# An antibody Fv against a BON domain-containing protein

Let's begin with the surface our binder covers. On the target, a BON domain-containing protein, it runs along one face of a helix, through the loop that follows, and onto the neighbouring strands.

Here is the target: MMVGGAAAGGYQLGKDERSASQVTRDGATTASIKSRLIADKLVSAFNVNVDTYENRVTLRGTVGSYAARARAAAIANEVDAVVAVDNQLKVVNSR

And here is the starting antibody Fv: VH: EVQLVESGAEVKKPGSSVKVSCKASGGIFSFYLISWVRQAPGQGLEWMGRIGPLSGTARYAQKFQGRVTITADESTSTAYMELSSLRSEDTAVYYCARTEFNLPPAVFDYWGQGTTVTVSS VL: QSALTQPASVSGSLGQSVTISCTGTSSDVGGLLLVSWYQQHPGKAPNLMIYDSNRASGVSNRFSGSKSGNTASLTISGLQAEDEADYYCSSYVERKGTVFGGGTKLTVL

Every structure and binding outcome here is computed rather than measured. Binder residues carry HC or LC for heavy or light chain and are numbered sequentially along each chain; residues without a prefix belong to the target. Each round compares one mutation with the reference, the best design so far.

## The heavy chain along the helix

Round 1 is HC S55R, and this variant should, by prediction, bind about as well as the reference. Serine hydrogen-bonds to E78 through both backbone and side chain. Arginine keeps the backbone bond, rests against E78 and forms a salt bridge with D40, but it also approaches the positive R36. Gain and cost plausibly cancel, and serine stays.

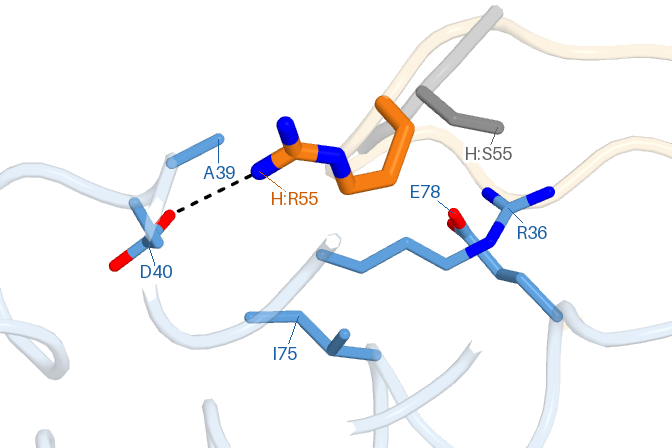
HC S55R near R36, D40 and E78, with the old side chain gray, the new one orange and target residues blue. Only one of the repeated predictions is pictured each time, with dashes for its possible hydrogen bonds; a bond that most other predictions lack is treated as absent in the text.

In round 2, think of HC L54I as a large upgrade to predicted binding. Leucine lies against R71 and I75, with a backbone hydrogen bond to E78. Isoleucine keeps all that and adds packing against A74 and E78, while HC R50 gains a salt bridge with D80. Branching nearer the backbone seems to fit this helix face more snugly. The variant becomes our reference.

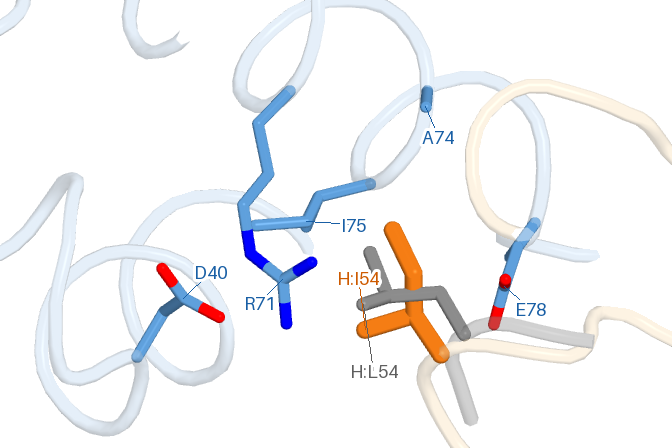
HC L54I among R71, A74, I75 and E78.

With HC F101M in round 3, the modelled association seems to deteriorate. Phenylalanine covers A70, A73 and A74, and its backbone bonds to N77. Methionine reaches only A70, and the links from HC L103 to N77 and HC R50 to D80 also disappear. Alanines make a shallow surface, which a broad ring probably covers better than a flexible chain. We keep phenylalanine.

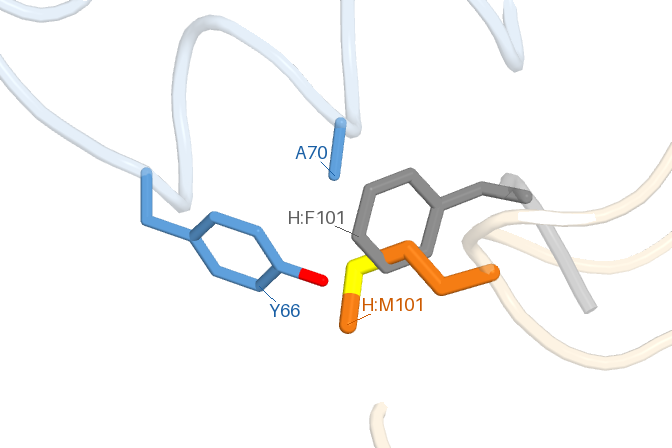
HC F101M near Y66 and A70, with the old binder laid onto the new pose.

Assuming the binder acquires HC S30R, our round 4, the complex is expected to be far less stable. Serine only grazes R71 and A74, whereas arginine brings its positive charge close to R71, making repulsion a likely cause. HC R50 also lets go of D80, and HC F101 of A73. The reference stands.

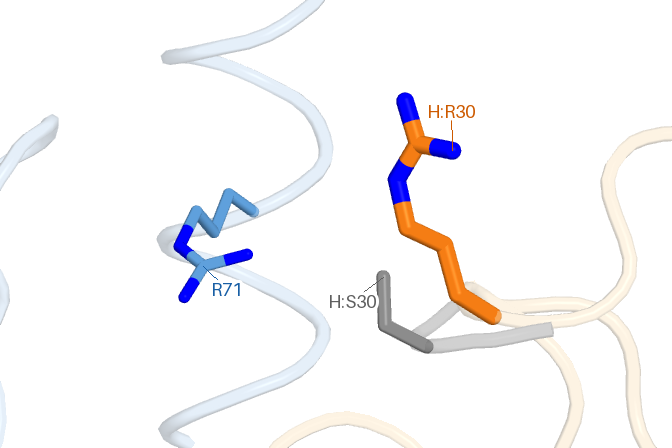
HC S30R beside R71.

## The helix, its loop and the strand beyond

Round 5 tries HC P104L; binding drops sharply, per the model. Both residues touch A84. Elsewhere, LC D52 gains a salt bridge with R56 and HC F101 loses A73, which hardly explains so large a fall. Perhaps proline's rigidity holds CDR-H3 in shape. We retain it.

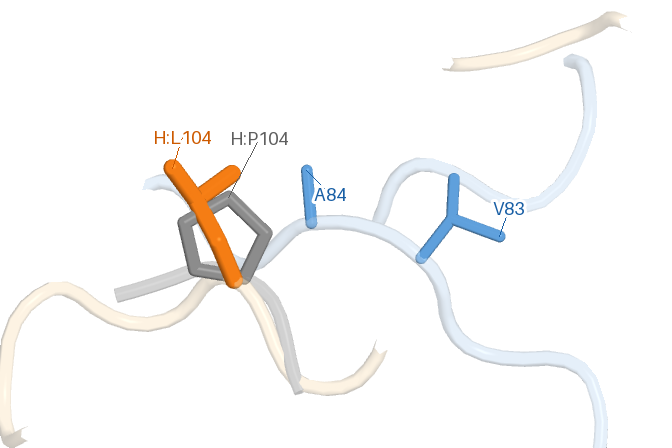
HC P104L next to V83 and A84.

If HC R50H is made, as in round 6, the binder is predicted to bind far worse. Arginine forms a salt bridge with D80, and the shorter, mostly neutral histidine is unlikely to replace it. That remains an inference, because the variant cannot be placed reliably on the target. Arginine stays.

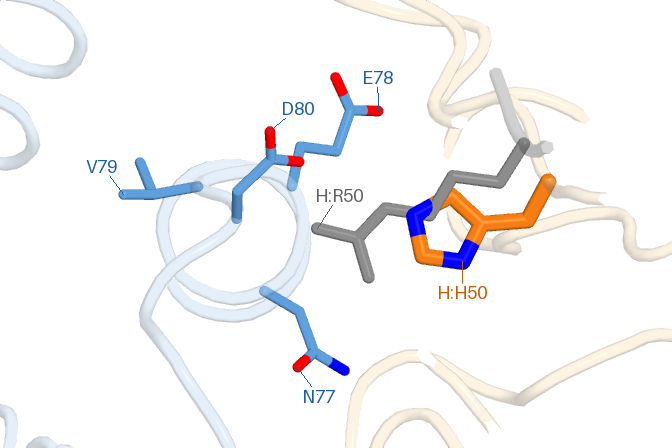
HC R50H with N77, E78, V79 and D80.

Round 7 brings HC I54Y, which should, as modelled, bind far less tightly than the reference. Isoleucine nestles among R71, A74, I75 and E78. Tyrosine yields no trustworthy pose, so we can only suspect that its ring is too bulky for this spot. Isoleucine carries on.

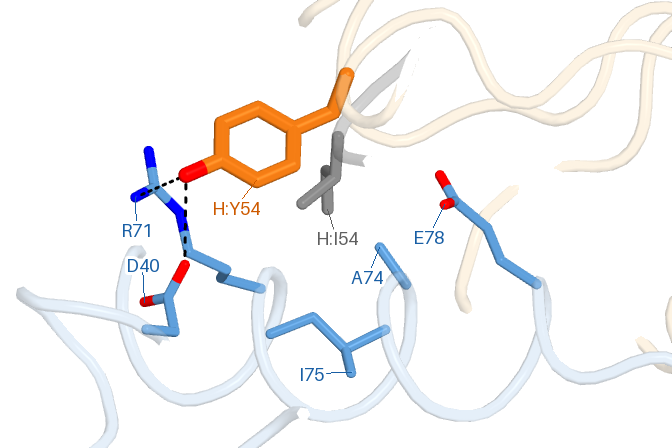
HC I54Y with R71, A74, I75 and E78.

For round 8, think of LC E94V as a major upgrade to computed binding. This CDR-L3 position gives up a salt bridge with R25 and settles against A81 in the target's loop. Exposed salt bridges often earn little because water competes for both partners, and the mutation also removes a negative charge from the neighbourhood of D80. Either could make the nonpolar contact a good trade. This is the new reference.

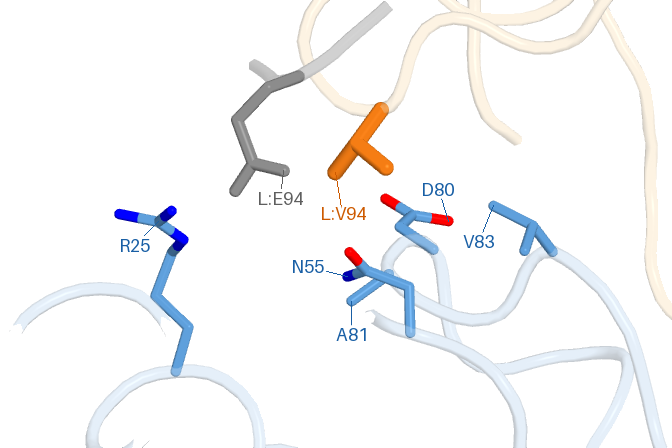
LC E94V near R25, D80 and A81.

## CDR-H3 and CDR-H2 at the end of the helix

With HC F101L in round 9, the predicted association seems to deteriorate badly. Leucine still touches A70, A73 and A74, but the backbones of HC positions 101 and 103 both lose their hydrogen bonds to N77. Methionine loses the same bonds, which suggests that the ring helps position the loop as well as covering the alanines. Phenylalanine remains.

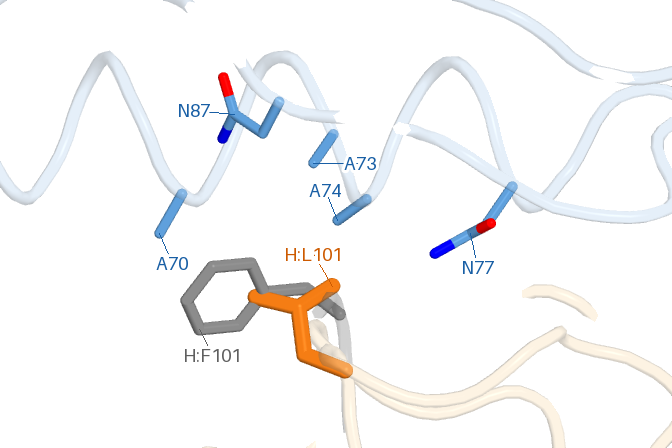
HC F101L with A70, A73, A74 and N77.

In round 10, assuming the binder acquires HC P53V, the modelled complex is more stable. Proline merely brushes E78, while valine makes a backbone hydrogen bond to it. Proline has no amide hydrogen to donate, so replacing it probably lets CDR-H2 grip this glutamate more fully. HC F31 also gains contact with A74, and LC L33 with V83. We carry the mutation forward.

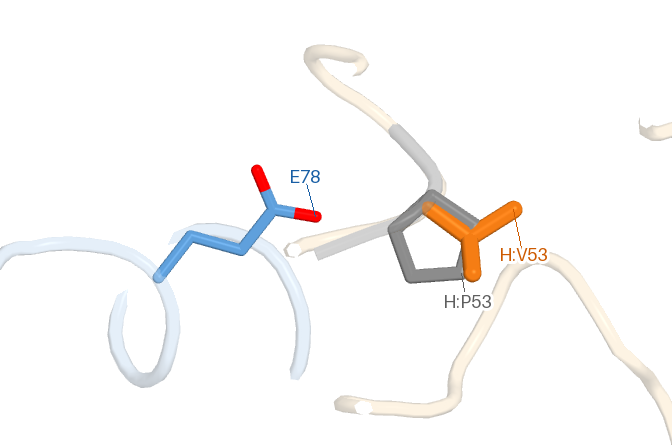
HC P53V beside E78.

Round 11 tries HC G52D; computed binding falls steeply. Glycine makes only glancing contact with E78, and the variant has no dependable pose. Aspartate would add both bulk and negative charge beside that glutamate, a plausible double penalty. The reference is unchanged.

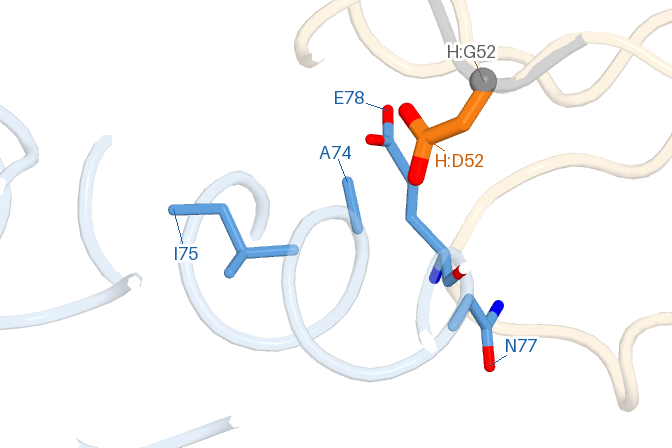
HC G52D near A74, N77 and E78, with the variant laid onto the earlier design's pose.

If HC G52R is made, in round 12, the binder is expected to bind much worse. Again, no convincing pose emerges. A positive charge might complement E78, so charge alone cannot account for both results. More likely the site lacks room, or the loop needs a backbone shape that glycine allows. We keep glycine.

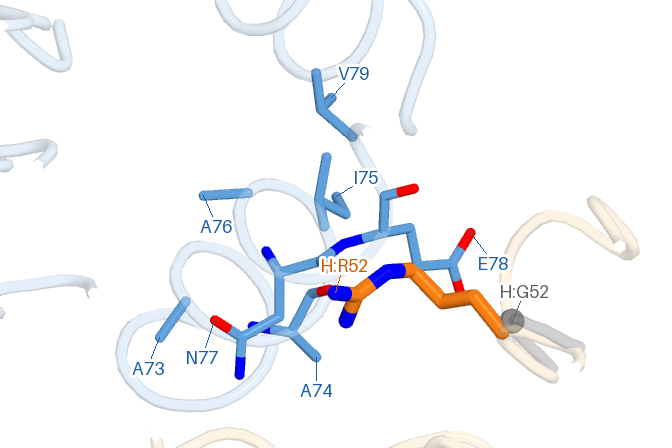
HC G52R near A74, N77, E78 and V79, with the variant laid onto the earlier design's pose.

## The target loop around D80

Round 13 gives us HC R59S, which should match the reference in predicted binding. Arginine leans on D80 and forms a salt bridge with it; serine offers a hydrogen bond instead. With HC R50 already pairing with that charge, a small polar partner may be enough. The reference keeps its arginine.

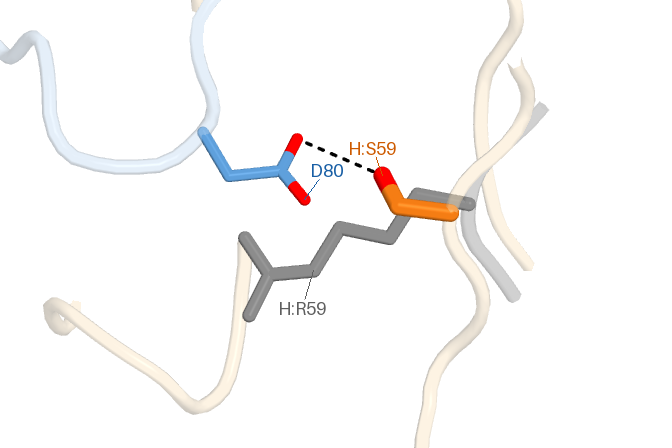
HC R59S beside D80.

In round 14, think of LC V94I as neutral for modelled binding. Isoleucine preserves the contact with A81 and extends to N55, but LC L33 loses its backbone hydrogen bond to R56. These changes may offset each other, and valine stays.

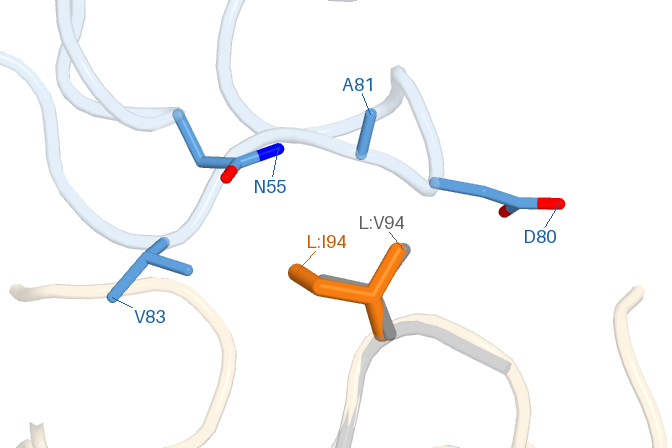
LC V94I with N55, D80, A81 and V83.

With LC Y92F in round 15, the computed association seems to hold. Tyrosine touches D80 and V83 and hydrogen-bonds to the backbone of D80. Phenylalanine retains only V83, while HC R59 swaps its salt bridge with D80 for a bond to that residue's backbone. The hydroxyl looks dispensable, perhaps because the arginine fills in. We continue with tyrosine.

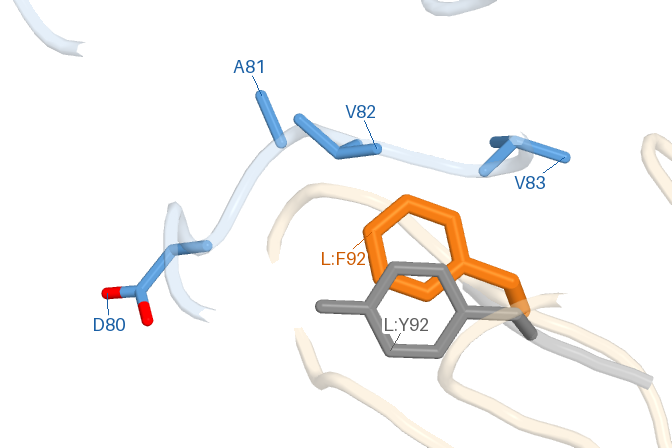
LC Y92F with D80, A81, V82 and V83.

## The helix from A70 to E78

Assuming the binder acquires HC F101W in round 16, the complex is predicted to be about as stable as before. Like phenylalanine in the current reference, tryptophan covers A70 and A74 and keeps the backbone bond to N77. That supports the idea that an aromatic ring matters here, although the larger one brings no evident gain. The reference stands.

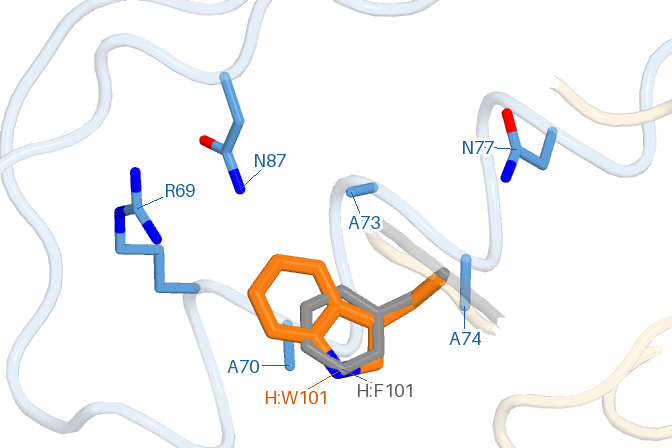
HC F101W with A70, A73, A74 and N77.

Round 17 tries HC G52K; binding drops a long way, according to the model. Glycine sits just within reach of E78, and with lysine the pose is too uncertain to read contacts. Even a flexible, oppositely charged side chain fares poorly, pointing again to space or backbone shape. Glycine remains.

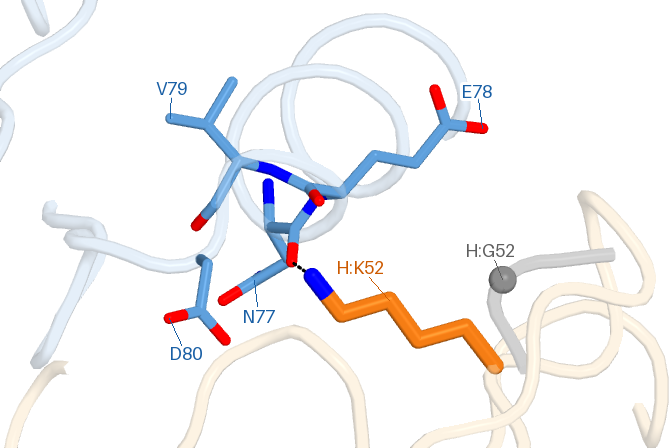
HC G52K with N77, E78, V79 and D80.

## The whole interface

The best design overall combines HC P53V/L54I with LC E94V, and it is predicted to bind far better than the start.

Here is its sequence: VH: EVQLVESGAEVKKPGSSVKVSCKASGGIFSFYLISWVRQAPGQGLEWMGRIGVISGTARYAQKFQGRVTITADESTSTAYMELSSLRSEDTAVYYCARTEFNLPPAVFDYWGQGTTVTVSS VL: QSALTQPASVSGSLGQSVTISCTGTSSDVGGLLLVSWYQQHPGKAPNLMIYDSNRASGVSNRFSGSKSGNTASLTISGLQAEDEADYYCSSYVVRKGTVFGGGTKLTVL

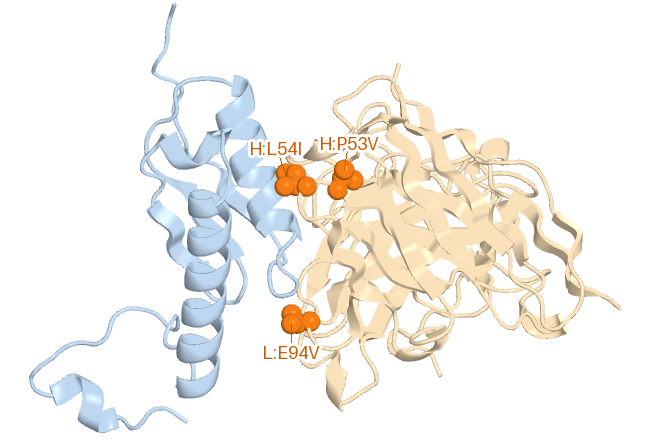
The final complex, with the target pale blue, the binder pale orange and the side chains that differ from the start as orange spheres.

So what does this target want? Along the helix, the predictions favor a compact CDR-H2 whose backbone bonds to E78, with glycine at HC 52, valine over proline at HC 53, and isoleucine at HC 54 against R71, A74 and I75. They favor an aromatic ring at HC 101 over the alanines, with the CDR-H3 backbone bonded to N77 and proline kept at HC 104.

At the target's loop, they favor arginine at HC 50 for D80, a branched nonpolar residue at LC 94 for A81, and either tyrosine or phenylalanine at LC 92 against V83. HC 55 and HC 59 each accept serine or arginine.

The predictions steer us away from a positive charge at HC 30 beside R71, a bulky ring at HC 54, leucine or methionine at HC 101, and charged side chains of either sign at HC 52.